# Nanobody substitutions against a cyanobacterial VapC toxin

The target was a type II toxin-antitoxin system VapC family toxin from Cyanophyceae.

Target sequence: MSYLLDTDICIYWLKNREPFRTKVFQIGWQYIAISQITVAELYYGAYNSNPDHVESNLERVEGFIKSIEVLQLNQSVLHEFGQLKSWLRKQGRVVADFDLLIASIVHKFSSSYKMVAFRTYAP

Starting nanobody, numbered sequentially along the chain: QVQLAESGGGLVQPGGSLRLSCSASGGDINNYYVGWYRQAPGKQRELVASIVGPTGPITNYADSVKGRFTISRDNVEKRVYLEMNNLKPEDTAVYYCNAVRGRASYWGQGTQVTVSS

Modelled complex:
């Protein structure tokens, strides 16, 4: 079973916080992935950190993303996004694009990955 | 194609120390998650320690080795180490280096550690 981690889980793990460190250790590195949207959010977090720590935080983020499986915004995901956004607009609904991209990735990869969210692992 | 080589195993008395080393050919080990595993006779292979990231690395340890073992990496020499202190007979096993990048997982051939008087 492979797991898709959300951004909050990744942030807590990068900060060495339990119990997320223990759970990642138990799952095994080859069985976890993050979305390309999470990669963008992690870069934002590093650039938005204390100026004295930006460079070290970027190095930590880059080491992390180089070793982990990253699910790309491939053509199939982008088609799903376009279809979903068009359908919602016709219903008079506005949803943030990042949320729609995440939903499109989750839907495209749902047969191979189980989503792991922060509130699932937080007390 | 990545190939891993372990070194540093041997015979040591209880309370002794050893340092294992893992290096890679065909790839830069600095770009990988690295785990040290061990397998004792008649037992399942178990994860002992892991390290992620070349700078400010994130390390994790099995409870049975916390405080005695230290995983580290030398980014210049492109090696990952397992420093094993206060060794006990129950640490006797073949120790394997595992390197992971995405879904790709590579294993060394293992190095024997024997703790005996």
């Amino acid at each position: 079973m492979s797991y898709l981690l959300d951004t909050d889980i990744c942030i807590y793990w990068l900060k060495n916080r339990e119990p997320f460190r223990t759970k990642v250790f138990q799952i095994g590195w080859q069985y976890i992935a993050i979305s390309q949207i999470t990669v963008a959010e992690l870069y934002y977090g590093a650039y938005n950190s204390n100026p004295d720590h930006v460079e070290s935080n970027l190095e930590r983020v880059e080491g992390f993303i180089k070793s982990i499986e990253v699910l790309q915004l491939n053509q199939s995901v982008l088609h799903e996004f376009g279809q979903l956004k068009s359908w919602l607009r016709k219903q008079g609904r506005v949803v943030a694009d990042f949320d729609l991209l995440i939903a499109s990735i989750v839907h495209k990869f749902s047969s191979s990955y189980k989503m792991v969210a922060f509130r699932t692992y937080a007390p | 194609q990545v190939q891993l080589a372990e070194s540093g195993g041997g015979l040591v008395q209880p309370g002794g120390s050893l340092r294992l080393s893992c290096s890679a050919s065909g790839g830069d080990i600095n770009n990988y998650y690295v785990g040290w595993y061990r397998q004792a006779p008649g037992k399942q292979r178990e994860l002992v320690a892991s390290i992620v990231g070349p700078t400010g690395p994130i390390t994790n340890y099995a409870d049975s080795v916390k405080g005695r073992f230290t995983i580290s990496r030398d980014n210049v020499e492109k090696r990952v180490y397992l420093e094993m202190n206060n060794l006990k007979p129950e640490d006797t096993a073949v120790y394997y280096c595992n390197a992971v990048r995405g879904r790709a997982s590579y294993w060394g051939q293992g190095t024997q550690v024997t703790v005996s008087s």

All structures and binding outcomes here were computational estimates, and none was measured.

## CDR2 and the target's Trp13, Trp29 and Arg60

G56D/I58K sharply lowered predicted affinity. In the starting nanobody, the first parent sequence, the Gly56 backbone hydrogen-bonded to target Arg60, and Ile58 lay against target Trp13 and Leu14. The new design could not be placed reliably, perhaps because a charge suited that hydrophobic patch poorly.

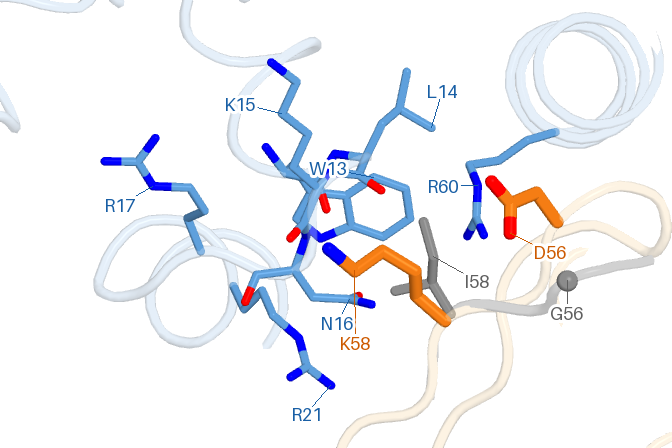
G56D/I58K overlaid on the parent pose near target Trp13, Leu14 and Arg60, with old side chains gray, new ones orange and target residues blue. Only one of the repeated predictions is pictured each time, with dashes for its possible hydrogen bonds; the text follows the consensus of the predictions, so the two can differ.

Y33L/I58D, placed in the parent sequence, shifted modelled binding very unfavorably. It removed the CDR1 ring that rested on target Trp29 and put an acid beside target Trp13. Either change could explain why no dependable pose emerged.

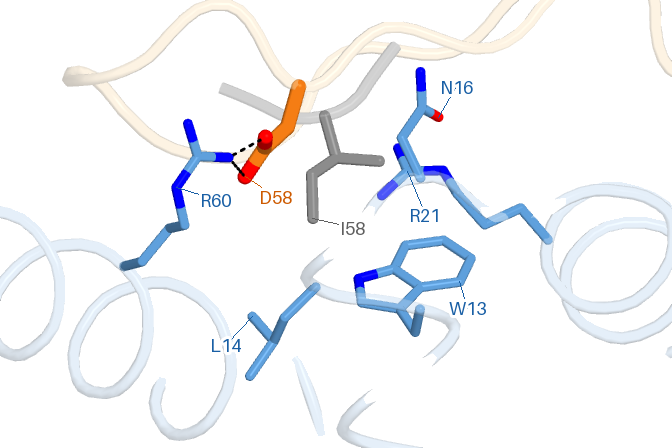
I58D with target Trp13, Leu14 and Arg21.

For predicted binding, I58L/V100Y was strongly detrimental, and the pose became uncertain. Leucine kept position 58 hydrophobic but changed its branching. Tyrosine may have been too large for the spot where CDR3 Val100 met target Trp29 and Gln30.

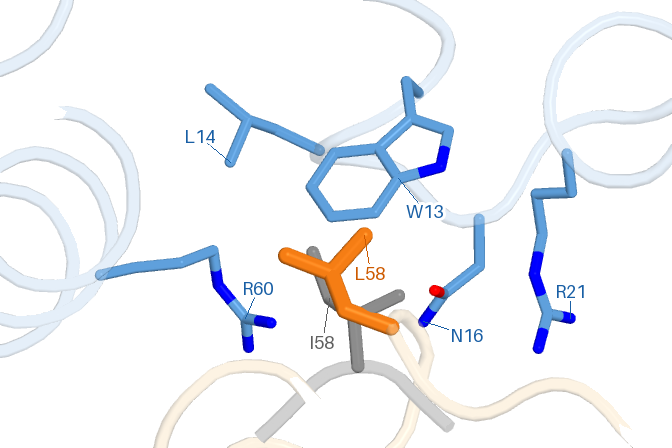
I58L overlaid on the parent pose near target Trp13 and Leu14.

P54T/G56A raised predicted affinity. Pro54 had only grazed target Gly63, and Thr54 made no lasting contact. Ala56 packed against target Arg60 in place of glycine's backbone hydrogen bond, and binder Asn31 gained contact with target Lys66. The added packing may have helped, and this design became the parent sequence.

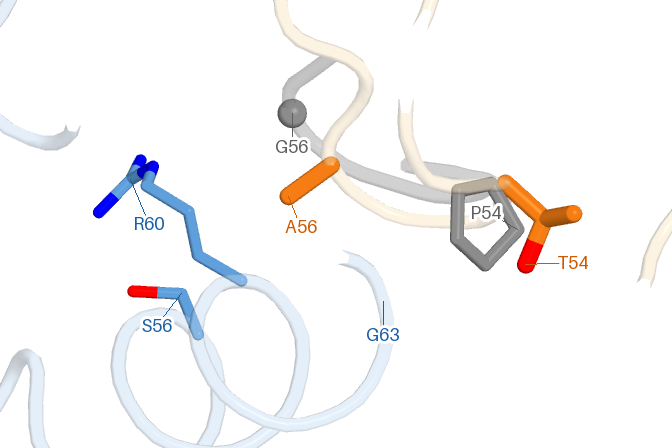
P54T/G56A with target Ser56, Arg60 and Gly63.

Adding Y33F/I58A shifted computed binding favorably. Phe33 kept the contact with target Trp29, suggesting that the tyrosine hydroxyl was dispensable. Ala58 still touched target Trp13 but gave up Leu14 and Arg60, while binder Arg103 gained a hydrogen bond to target Ser2. A smaller residue at 58 may have let the loop settle, though neither substitution was tried alone. Both were carried into the new parent sequence.

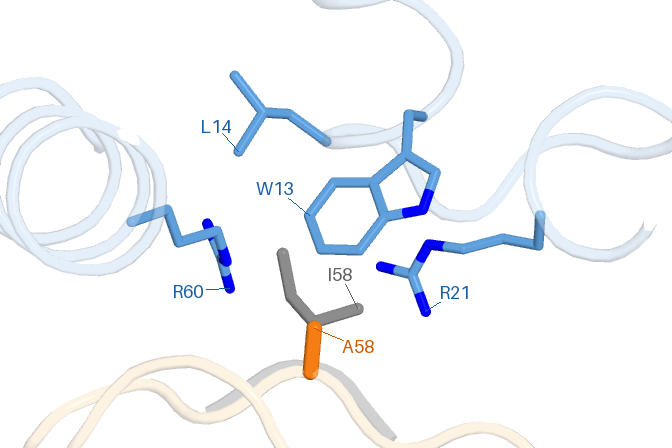
I58A with target Trp13, Leu14 and Arg60.

## Around the target's Phe25, Trp29 and Gly63

In binding terms, G53E/S105G was predicted to be highly detrimental, and it yielded no trustworthy pose. Glutamate added bulk and charge where Gly53 had brushed target Gly63. Glycine at 105 removed the hydroxyl of a serine that had hydrogen-bonded to target Gln30.

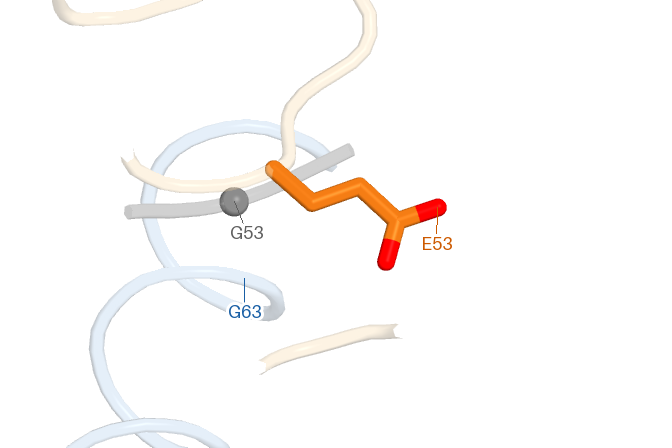
G53E beside target Gly63.

F33H/S50N greatly reduced predicted affinity, leaving the binder's placement unresolved. Phe33 and Ser50 had rested on target Trp29 and Phe25, respectively. Histidine is more polar than phenylalanine, and asparagine is bulkier than serine, so both may have fitted this aromatic surface poorly.

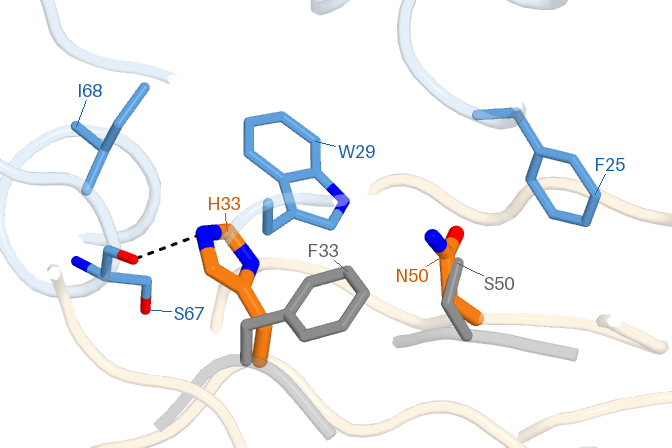
F33H/S50N with target Phe25 and Trp29.

In the parent sequence, S50P/V52S moved modelled binding far in the unfavorable direction. Pro50 kept target Phe25 and added Trp13. However, Ser52 lost valine's packing on target Trp13 and Trp29 and only skimmed Ser67, and binder Ala58 also left Trp13. The lost hydrophobic cover probably outweighed gains such as a salt bridge from binder Arg103 to target Glu69.

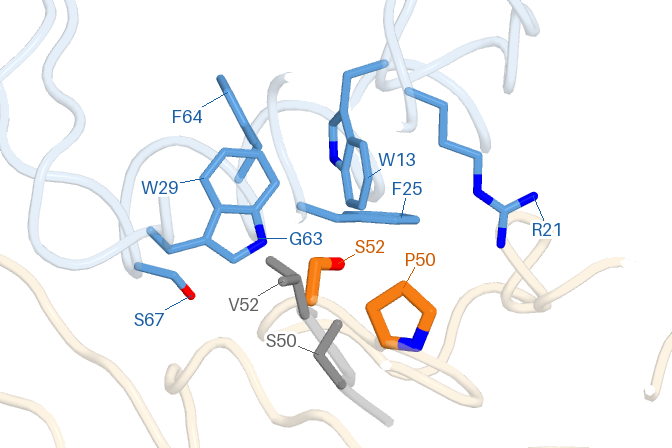
S50P/V52S with target Trp13, Phe25 and Trp29.

## The target's Glu59 to Glu69 stretch

As far as computed binding went, T55S/G102M was very harmful. Without threonine's methyl group, Ser55 hardly reached target Glu59. Met102 preserved the backbone hydrogen bond to target Ser67, but binder Thr59 and Ser105 lost their bonds to target Arg21 and Gln30. Contacts also rearranged around target Trp13, suggesting a shift across the interface.

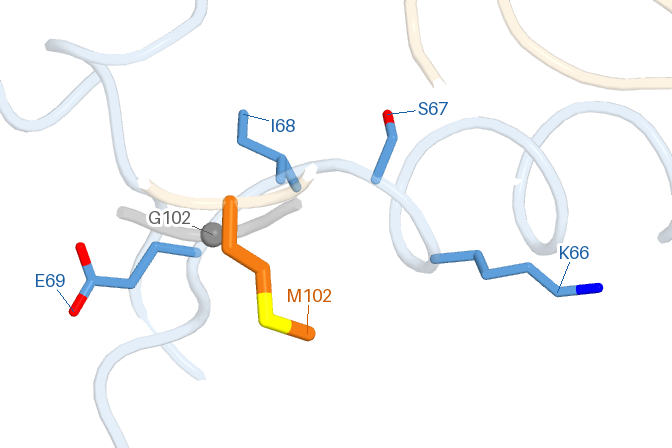
G102M with target Lys66, Ser67, Ile68 and Glu69.

F33N/G53N cut predicted affinity steeply, and no reliable complex formed in the model. Asn33 had no ring to offer target Trp29, echoing the earlier leucine design. Asn53 may also have crowded the approach to target Gly63.

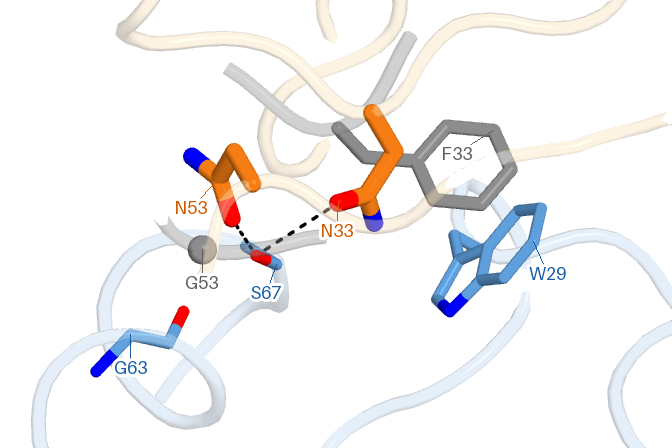
F33N/G53N with target Trp29, Gly63 and Ser67.

G53P/A56P left modelled binding about where it was. Pro53 packed against target Lys66 and Ser67, more than glycine had managed, while Pro56 lost alanine's light contacts around target Arg60. Binder Thr54 gained target Arg60 and Phe64, but hydrogen bonds to target Arg21 and Ser2 disappeared. Gains and losses apparently cancelled, and the parent sequence was retained.

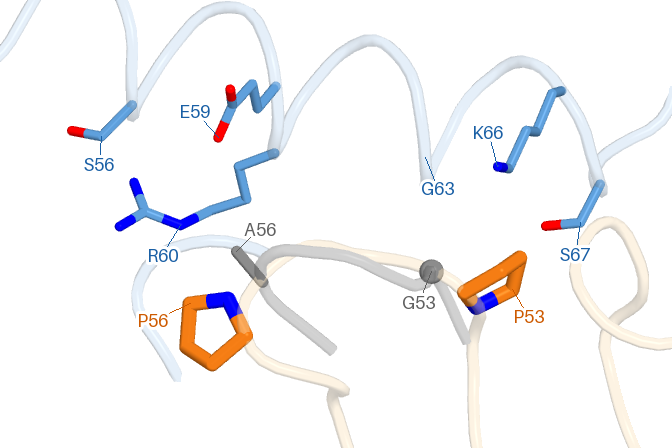
G53P/A56P with target Arg60, Gly63, Lys66 and Ser67.

For binding the target, G102R/R103L was predicted to be severely detrimental. Arg102 kept the backbone bond to target Ser67 and added a hydrogen bond to the Ile68 backbone. Leu103 still touched target Glu69 but could not replace arginine's bonds to Ser2 and Tyr113. Target Arg21 also lost its bond to binder Thr59 and lay near binder Lys66, a potentially repulsive pairing.

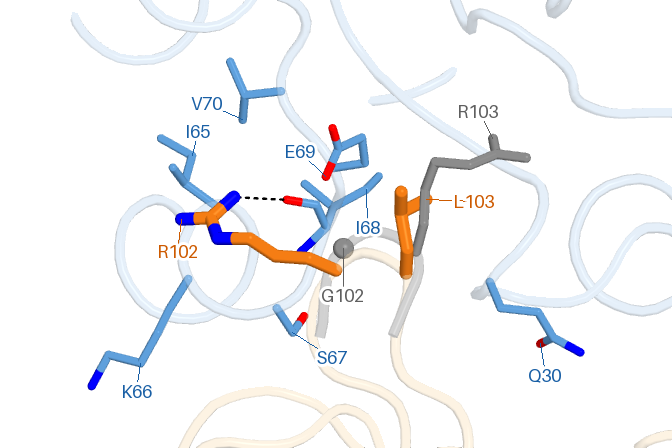
G102R/R103L with target Ser67, Ile68 and Glu69.

## CDR2 and the target's Trp13 and Phe64

V52L/T59E lowered computed affinity by a wide margin. Leu52 kept valine's contacts with target Trp13 and Trp29 and added Phe64. Binder Glu59 retained the backbone bond to target Arg21, and binder Arg103 gained a salt bridge to target Glu69. These contacts did not explain the decline.

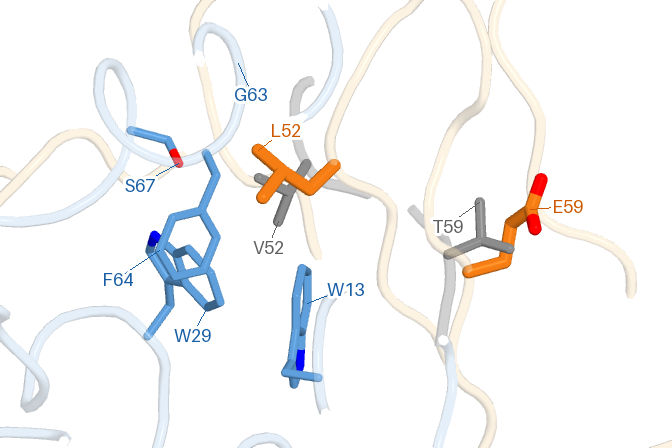
V52L/T59E with target Trp13, Trp29 and Phe64.

## CDR3 and the target's Ser2, Ser67 and Tyr113

Introducing N98R/G102L shifted predicted binding very unfavorably and left the pose in doubt. Asn98 had made no consistent target contact, whereas Gly102 had paired with the backbone of target Ser67. Like methionine and arginine, leucine may have been too bulky at 102, although each came with a second substitution.

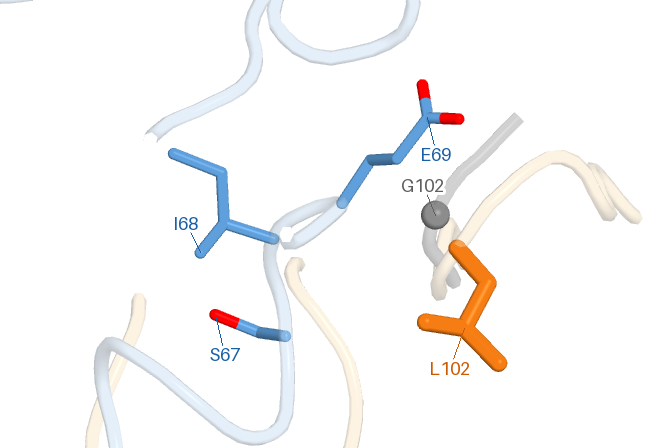
G102L with target Ser67, Ile68 and Glu69.

For modelled binding, N30H/R103N was strongly detrimental. His30 lost a marginal contact with target Lys66. The shorter Asn103 lost the bonds to target Ser2 and Tyr113 and only grazed Gln30 and Glu69. Binder Ser105 also let go of target Gln30, and a new backbone bond from binder Pro57 to target Arg60 evidently did not compensate.

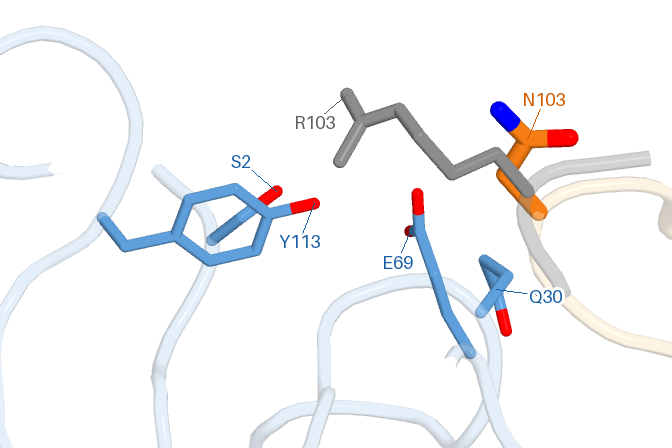
R103N with target Ser2, Gln30, Glu69 and Tyr113.

R101I/R103K lowered predicted affinity. Ile101 touched target Lys66 and Ser67 as lightly as arginine had. Lys103 kept the positive charge and the packing on target Glu69 but lost the bonds to Ser2 and Tyr113, suggesting that arginine's guanidinium group mattered beyond its charge.

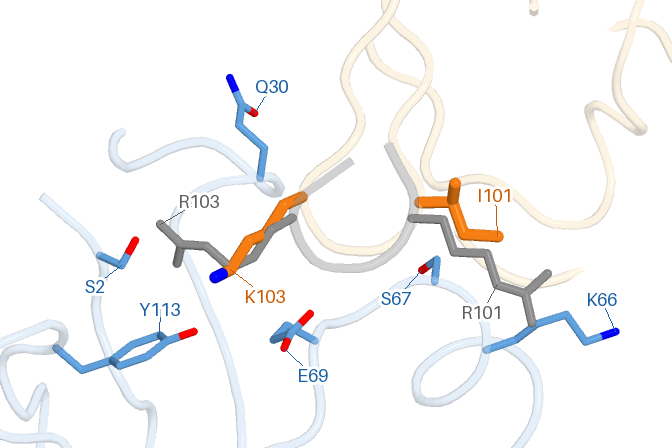
R101I/R103K with target Ser2, Lys66, Glu69 and Tyr113.

## The resulting interface

The best design carried Y33F/P54T/G56A/I58A. It was predicted to bind far better than the starting nanobody, with moderate confidence in the modelled interface.

Final sequence: QVQLAESGGGLVQPGGSLRLSCSASGGDINNYFVGWYRQAPGKQRELVASIVGTTAPATNYADSVKGRFTISRDNVEKRVYLEMNNLKPEDTAVYYCNAVRGRASYWGQGTQVTVSS

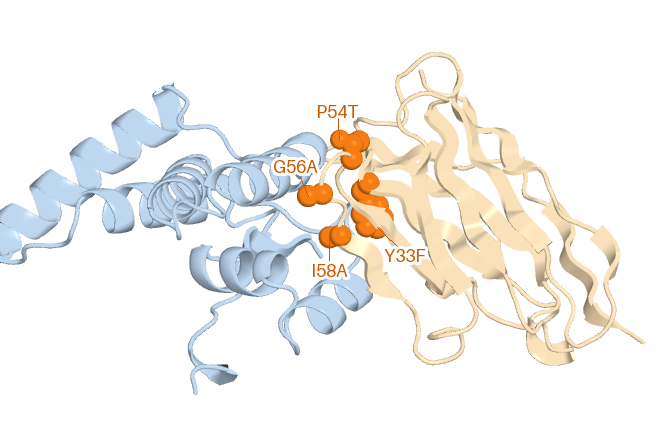
The final complex, with the target pale blue, the binder pale orange and side chains differing from the start as orange spheres.

Because substitutions came in pairs, preferences at single positions remained inferences. The predictions favored close cover of the target's aromatic Trp13, Phe25 and Trp29. On the binder, that meant phenylalanine at 33, valine at 52 and 100, and small residues at 50 and 58, supported by framework Leu47, Asn60 and Ala62 on target Phe25. Binder Thr55 and Asn31 added packing on target Glu59 and Lys66.

The favored polar anchors were binder Arg103 to target Ser2 and Tyr113, binder Ser105 to target Gln30, and backbone bonds from binder Thr59 and Gly102 to target Arg21 and Ser67. The predictions argued against charge at binder position 58, polar or nonaromatic replacements at 33, glutamate or asparagine at 53, bulky residues at 102, and replacing Arg103, even with lysine.